Target peptidase (possibly a single domain): MGLKKSSAELKRDLKSVASNLERTAGEISKLAERIDGVDVVAVLHLMNRLYKDSDKLHAYADEIKSGRIVRAKAE

Starting nanobody (VHH): QLQLVESGGGLVQAGGSMRLSCAASGSISRYIMGWHRQAPGKQRELVAAILGDSTGYDDSVKGRFTISRDNTKNTVYLQMNSLKVEDTAVYYCARYDIYGGGAYTYWGQGTQVTVSS

Predicted complex (target, then binder):
């Protein structure tokens, strides 16, 4: 492990939020399956937005792993 | 590995109708299935989608296109009526695999639809 403790914690937190977004997209799909008359194109657009934000958070986590992002200690 | 094979495309006159089929090598019953299209020089765009008995359509095709499926044949259909020259594109079938750790889209090879005036 080559990361400071605060940067490792931030990386873990970003991945946790990304996972929550992915899980939420899956839950939306399950709800849509149970609802008659839902606009499935709108459902796909909503889910895609959540997955795109998750991808962004994973990319930030990768930048922390590589050292391109570091968390400064709070004063 | 899932395979999707589109068929039914071809040449049709404006105002005409055409039905596309998408045969899947595996189950479609619990998945969102969709049709996309890509016209020359344009980005691929979502046209229609289906999940269970629920459907959705891009505004450009509402009232003219109908998506449907037959789960026992693992096949999705796109009925296209009142076709316009602007509907000319390669049409792609998609299955959206959504799981707790991410998403993946399976694509077919595409089928050409050409609408002549």
């Amino acid at each position: 492990m080559g990361l400071k403790k605060s940067s490792a914690e931030l990386k873990r937190d970003l991945k946790s939020v990304a996972s929550n977004l992915e899980r939420t997209a899956g839950e939306i799909s399950k709800l849509a399956e149970r609802i008659d008359g839902v606009d499935v194109v709108a459902v796909l657009h909503l889910m895609n937005r959540l997955y795109k934000d998750s991808d962004k958070l994973h990319a930030y986590a990768d930048e922390i792993k590589s050292g391109r992002i570091v968390r400064a200690k709070a004063e | 590995q899932l395979q999707l094979v589109e068929s039914g495309g071809g040449l049709v006159q404006a105002g005409g109708s055409m039905r596309l089929s998408c045969a899947a090598s595996g189950s479609i019953s619990r998945y969102i299935m969709g049709w996309h299209r890509q016209a020359p020089g344009k980005q691929r765009e979502l046209v229609a989608a289906i999940l269970g008995d629920s459907t959705g359509y891009d505004d450009s095709v509402k009232g003219r296109f109908t998506i449907s499926r037959d789960n026992t044949k693992n096949t999705v259909y796109l009925q296209m009526n009142s076709l316009k020259v602007e509907d000319t594109a390669v049409y792609y079938c998609a299955r959206y695999d959504i799981y707790g750790g991410g998403a993946y889209t399976y694509w077919g090879q595409g089928t050409q639809v050409t609408v002549s005036s």

The site comprised target helices and the loop from Ile35 to Asp39. The binder's CDR2 met this loop and the adjoining target Val40, its Ile32, Leu46 and Tyr96 converged on target Leu44, and CDR3 reached target Met47 and Tyr51. Residues are numbered sequentially along each chain, not by an antibody scheme.

All structures and binding changes were computed, not measured. Each variant was built on and compared with the reference, the best design up to that point.

## Arg30Lys with Gly102Leu

Arg30Lys and Gly102Leu were examined together, and predicted binding improved. In CDR1, lysine grazed target Glu33 as arginine had. In CDR3, the glycine's backbone hydrogen bond to target Tyr51 gave way to faint leucine contacts with Asn48 and Tyr51. These contacts did not explain the gain, and neither substitution could be credited alone. Both were carried forward.

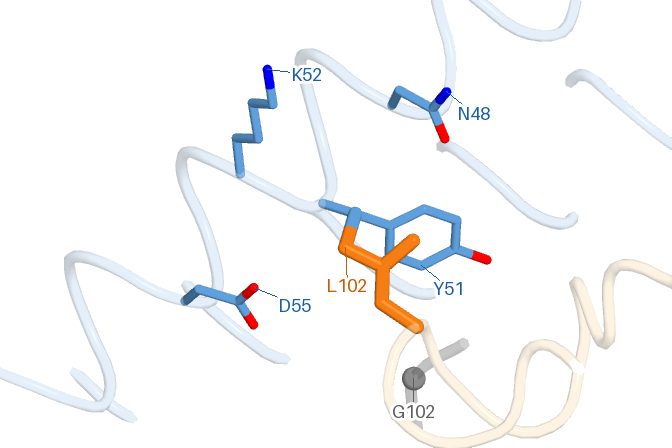
Gly102Leu (old side chain gray, new orange) with target Asn48, Tyr51, Lys52 and Asp55 (blue), the old binder overlaid on the new pose. Dashes in these pictures mark polar contacts in a single prediction; some don't hold up in repeat predictions, and the text doesn't count them.

## Ser54Leu with Asp58Tyr

When modeled, the CDR2 pair Ser54Leu and Asp58Tyr appeared to impair binding severely. Ser54 had hydrogen-bonded to the backbone of target Ile35 and Gly37, whereas Asp58 had only brushed target Val41. The variant could not be placed reliably. Loss of the serine hydroxyl was a plausible contributor, but was not isolated.

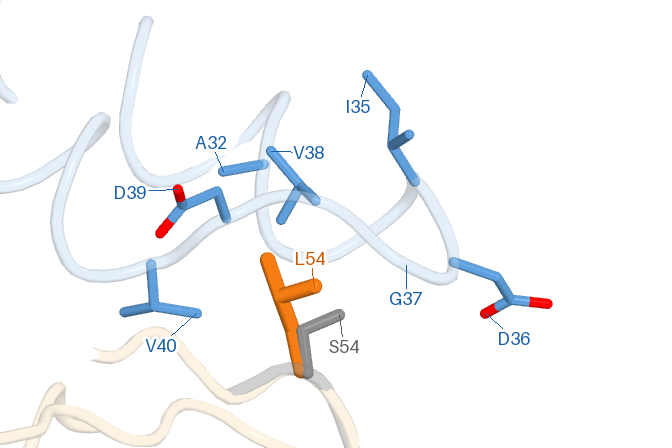
Ser54Leu overlaid on the reference pose, with target Ala32 and Ile35 through Val40.

## Ala49Ser with Ile50Ala

Introduced into CDR2, Ala49Ser and Ile50Ala gave a greatly compromised predicted affinity. Ala49 had rested against target Val40, which Ile50 touched lightly, and no dependable binding mode remained. Added polarity beside the valine, reduced support for CDR2, or both may have been responsible.

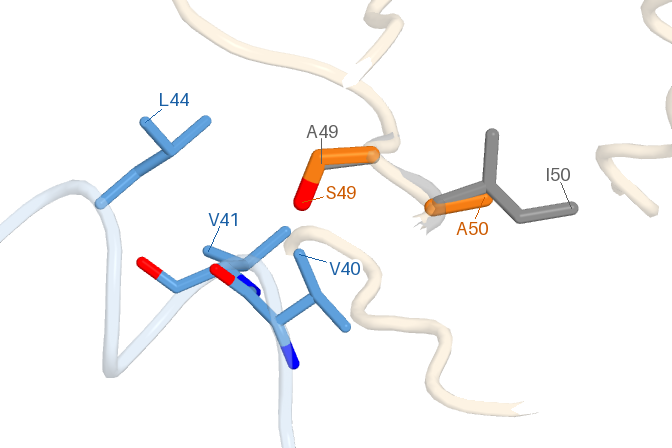
Ala49Ser and Ile50Ala overlaid on the reference pose, with target Val40, Val41 and Leu44.

## Ile98Glu

Ile98Glu seemed binding-neutral in the model and was not retained. The CDR3 isoleucine had packed against target Ser29 and Met47, with a backbone hydrogen bond to Tyr51. Glutamate made no persistent contact, suggesting that those interactions contributed little in this background.

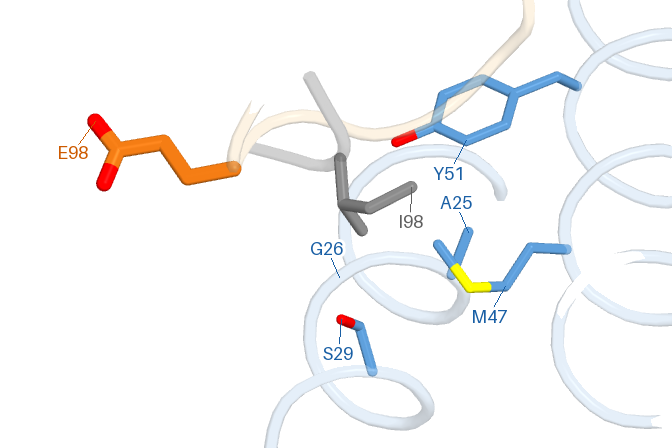
Ile98Glu with target Ser29, Met47 and Tyr51.

## Ile32Glu

Introducing Ile32Glu into CDR1 sharply lowered the predicted affinity. Isoleucine had lain against target Val40, Leu44 and Met47, while the glutamate variant had no well-defined pose. This hydrophobic patch probably offered nothing to repay the cost of stripping water from a carboxylate.

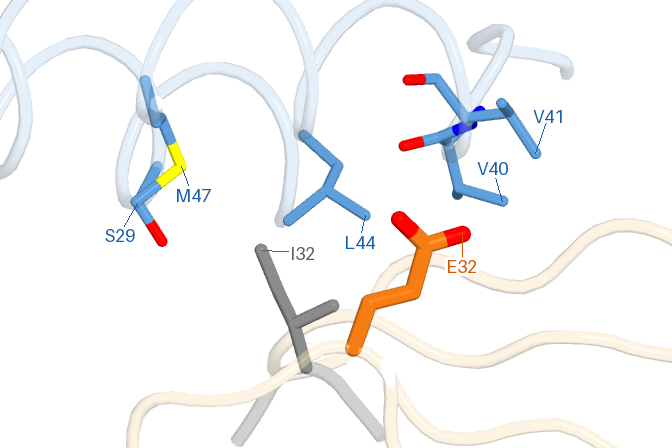
Ile32Glu with target Val40, Leu44 and Met47.

## Tyr96Met

Relative to the reference, Tyr96Met was predicted to bind far more weakly. The CDR3 tyrosine had packed against target Leu44, and with methionine the binder's placement became uncertain. Hydrophobicity alone was apparently insufficient, perhaps because a flexible chain could not replace a broad, rigid ring.

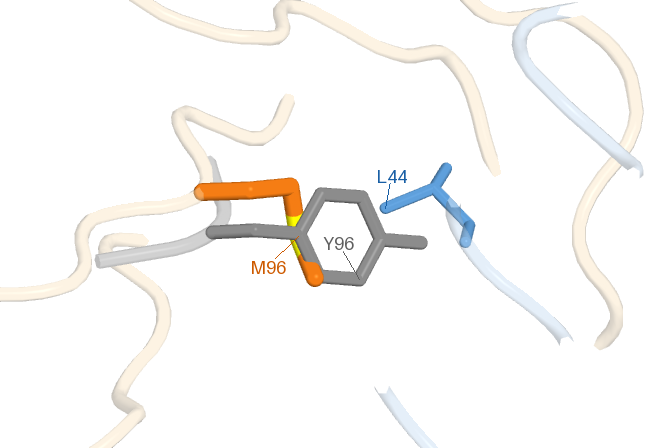
Tyr96Met with target Leu44.

## Gly101Glu

Gly101Glu was examined next, and predicted binding held about level. The CDR3 glycine had skimmed target Tyr51. Glutamate lay against target Ser19, Glu22 and Arg23, forming a hydrogen bond to Ser19 and a salt bridge with Arg23. Repulsion from Glu22 may have offset these gains, and glycine was kept.

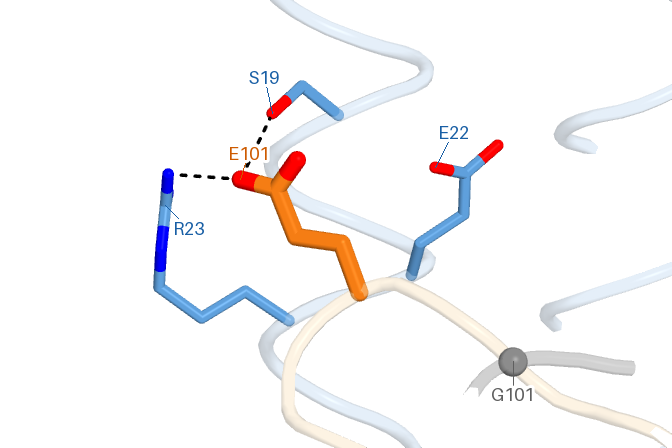
Gly101Glu with target Ser19, Glu22 and Arg23, the old binder overlaid on the new pose.

## Leu102Ile

When modeled, Leu102Ile appeared to leave binding essentially unaffected. Marginal contacts with target Asn48 and Tyr51 were exchanged for marginal ones with Glu22 and Tyr51. Neither aliphatic isomer seemed to engage this largely polar surface closely, and leucine stayed.

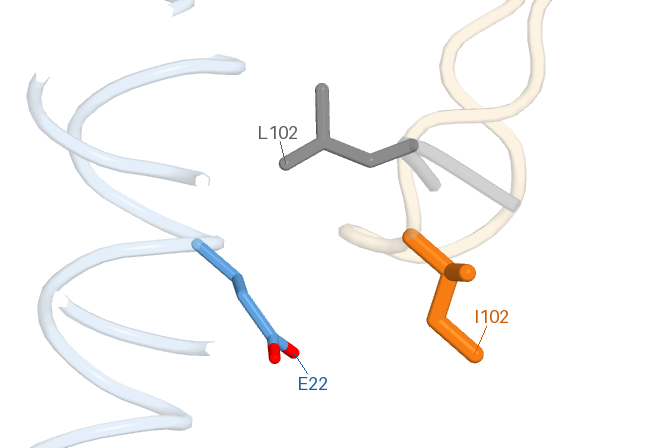
Leu102Ile with target Glu22, the old binder overlaid on the new pose.

## Leu102Arg

Introduced at the same CDR3 position, Leu102Arg gave an improved predicted affinity. Where leucine had only grazed target Asn48 and Tyr51, arginine packed against target Glu22 and formed salt bridges with Glu22 and Asp55. Its length and positive charge probably let it use acidic groups that neither aliphatic residue could. This variant became the reference.

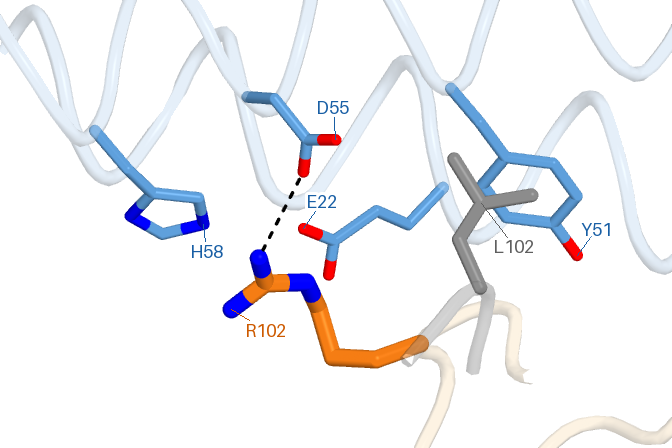
Leu102Arg with target Glu22, Tyr51, Asp55 and His58, the old binder overlaid on the new pose.

## Gly56Ala

Gly56Ala seemed to hurt modeled binding badly. The CDR2 glycine had made glancing contact with target Asp39, Val40 and Val41, and alanine yielded no reliable complex. There may have been no room for a methyl group, or the backbone may have needed a conformation favored by glycine.

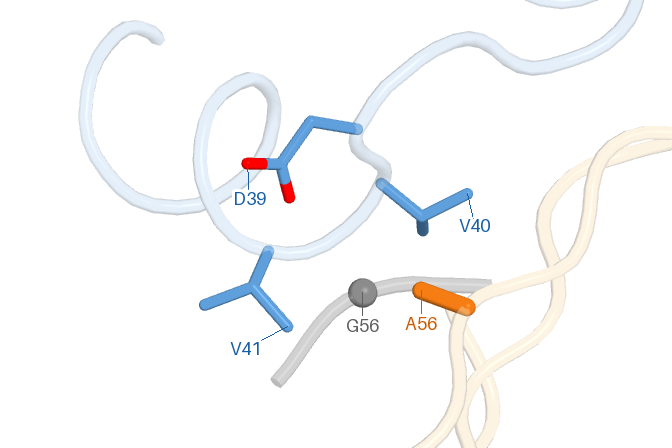
Gly56Ala with target Asp39, Val40 and Val41.

## Thr55Met

Introducing Thr55Met into CDR2 roughly preserved the predicted affinity. Both residues formed a hydrogen bond to target Val40 that used only backbone atoms, which probably explained the tolerance. Binder Ile32 gained contact with the same valine without evident benefit, and threonine was kept.

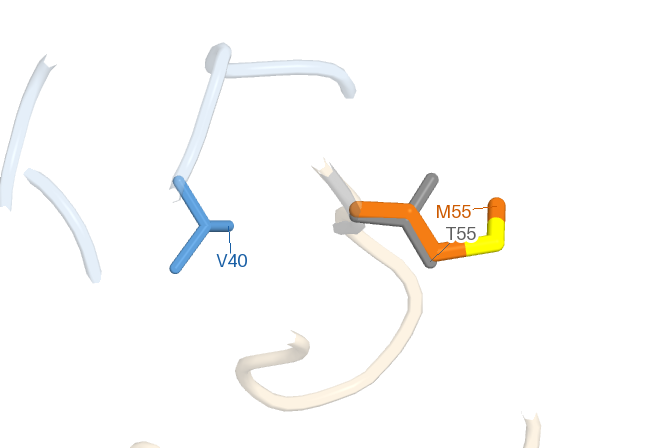
Thr55Met with target Val40.

## Asp58Tyr

Relative to the reference, Asp58Tyr alone was predicted to bind more weakly. Either residue made only slight contact with target Val41, while binder Ile32 and Ile98 gained packing against target Val40 and Met47, respectively. The contacts did not account for the decline.

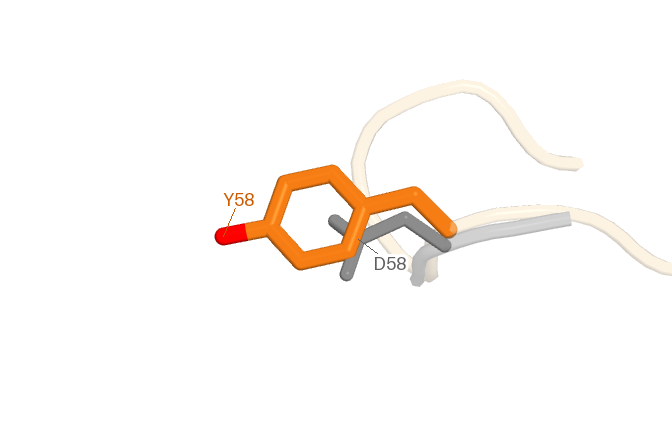
Asp58Tyr, with no target residue near enough to be drawn.

## Ile50Trp

When Ile50Trp was examined, predicted binding worsened greatly. Isoleucine's light touch on target Val40 disappeared, as did the packing of binder Ala49 against that valine and the hydrogen bonds from binder Ser54 to target Ile35 and Gly37. The bulky indole probably disturbed the seating of CDR2.

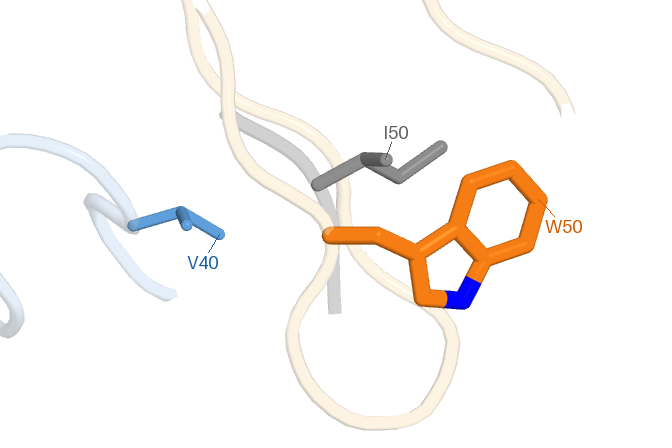
Ile50Trp with target Val40.

## Gly56Ala with Asp58Phe

Modeled together, Gly56Ala and Asp58Phe appeared to impair binding severely. The original residues had made faint contacts within target Asp39 to Val41, and the variant lacked a trustworthy pose. Gly56Ala had caused a large loss by itself, so the phenylalanine's contribution could not be resolved.

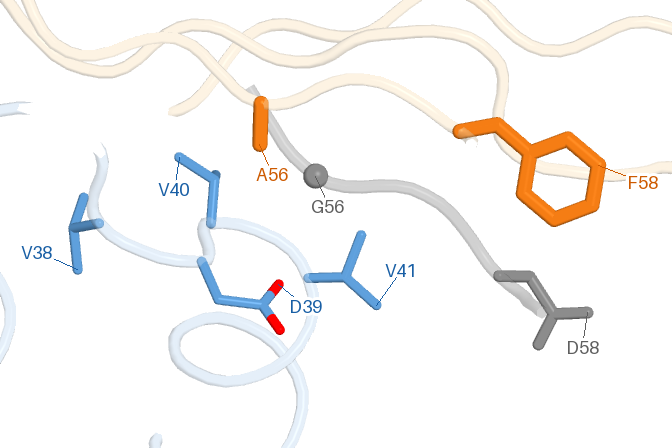
Gly56Ala and Asp58Phe with target Val38 through Val41.

## Ala103Met

Introduced into CDR3, Ala103Met gave a higher predicted affinity. Alanine had packed only against target Tyr51, whereas methionine also reached Leu44, and binder Ile98 gained contact with target Met47. The longer nonpolar chain probably covered more of the helix's hydrophobic face. This variant became the reference.

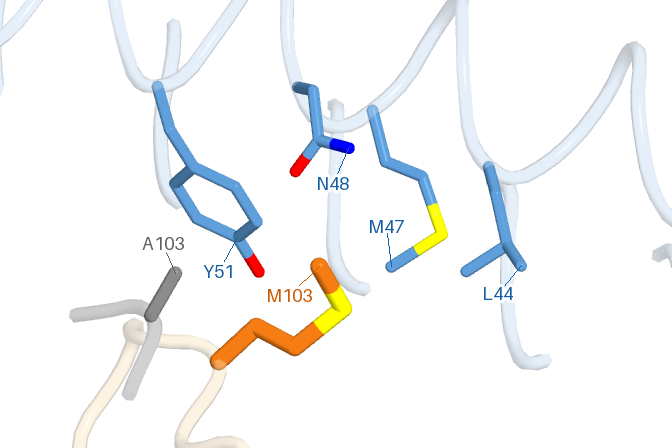
Ala103Met with target Leu44, Met47, Asn48 and Tyr51.

## Met103Val

Met103Val seemed to hurt modeled binding greatly. Valine retained contact with target Tyr51 but not Leu44, and binder Arg102 lost its packing against target Glu22. The short, beta-branched side chain apparently lacked methionine's reach and may also have shifted its neighbor.

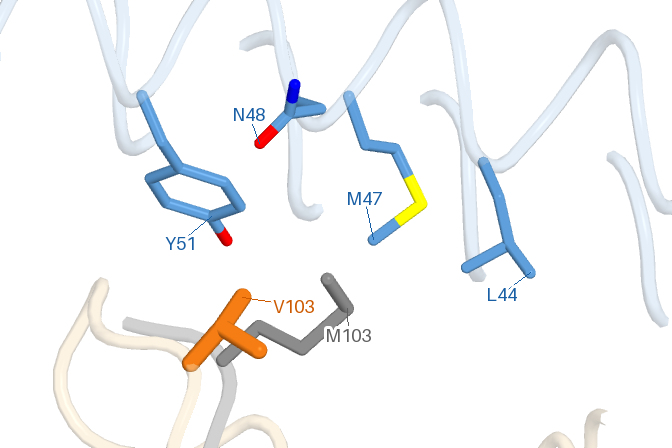
Met103Val with target Leu44, Met47, Asn48 and Tyr51.

## Leu51Tyr

Introducing Leu51Tyr into CDR2 kept the predicted affinity about the same. Both side chains lay against target Ala32, Glu33 and Val40, suggesting room for either an aliphatic or an aromatic group. Binder Asp53 also came near the like-charged target Asp36, a possible cost. Leucine was retained.

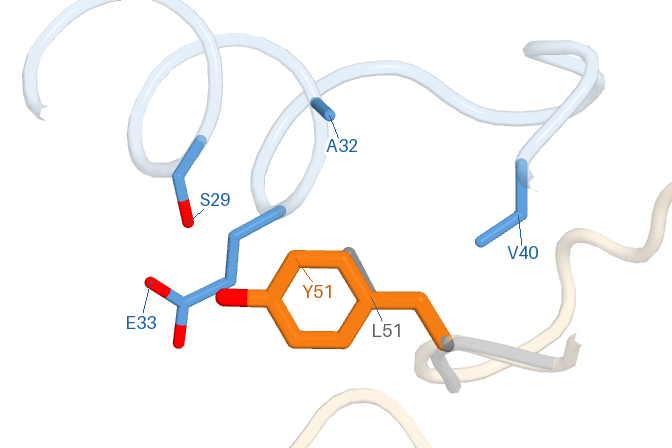
Leu51Tyr with target Ser29, Ala32, Glu33 and Val40.

## Arg102Gly with Met103Ser

Relative to the reference, Arg102Gly with Met103Ser was predicted to bind far more weakly. Glycine lost the salt bridges to target Glu22 and Asp55 and merely brushed Glu22 and Tyr51, while serine kept contact with target Tyr51 but lost Leu44. Both losses plausibly contributed, and new packing of binder Ile98 against target Ser29 did not compensate.

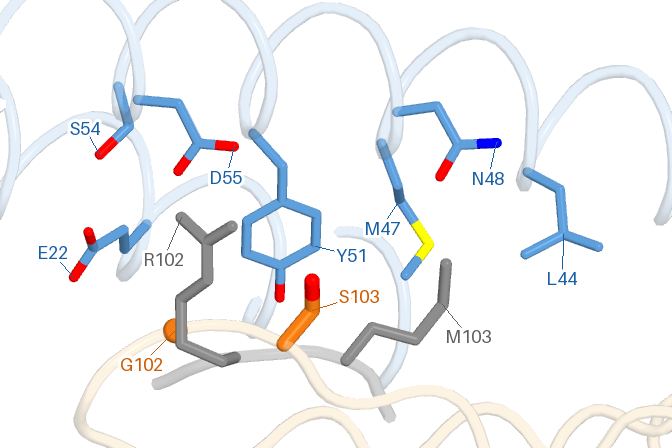
Arg102Gly and Met103Ser with target Glu22, Leu44, Tyr51 and Asp55.

## Final design and target preferences

The highest-ranked design carried Arg30Lys, Gly102Arg (by way of leucine) and Ala103Met. Its interface was modeled with confidence, and its predicted binding was far better than that of the starting nanobody.

Final sequence: QLQLVESGGGLVQAGGSMRLSCAASGSISKYIMGWHRQAPGKQRELVAAILGDSTGYDDSVKGRFTISRDNTKNTVYLQMNSLKVEDTAVYYCARYDIYGGRMYTYWGQGTQVTVSS

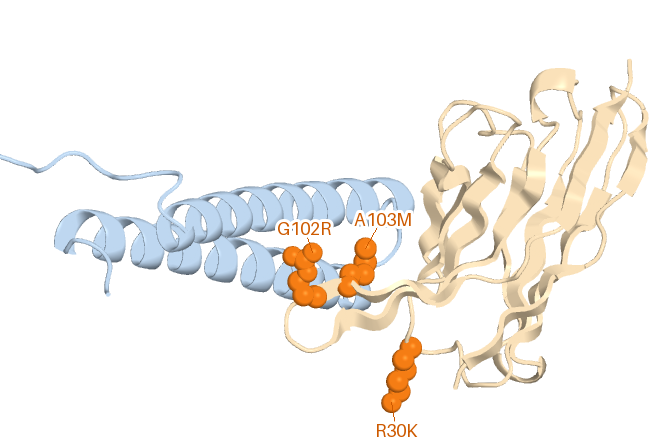
The final complex, with the target pale blue, the binder pale orange and side chains that differ from the start as orange spheres.

The predictions favored a hydrophobic center around target Leu44, supplied by binder Ile32, framework Leu46, an aromatic Tyr96 and a long nonpolar Met103 that also reached target Tyr51. Beside it, they favored arginine at binder position 102, pairing with target Glu22 and Asp55. In CDR2 they favored a close fit to the target loop and Val40, with small Ala49 and Gly56, medium-sized Ile50, and hydrogen bonds from Ser54 and the backbone of residue 55, although Ala49 and Ser54 were changed only alongside other residues.

Binder positions 51, 55, 98 and 101 tolerated the substitutions tried, without gain. The predictions disfavored a carboxylate at 32, tryptophan at 50, even a methyl group at 56, tyrosine at 58, methionine at 96 and valine at 103.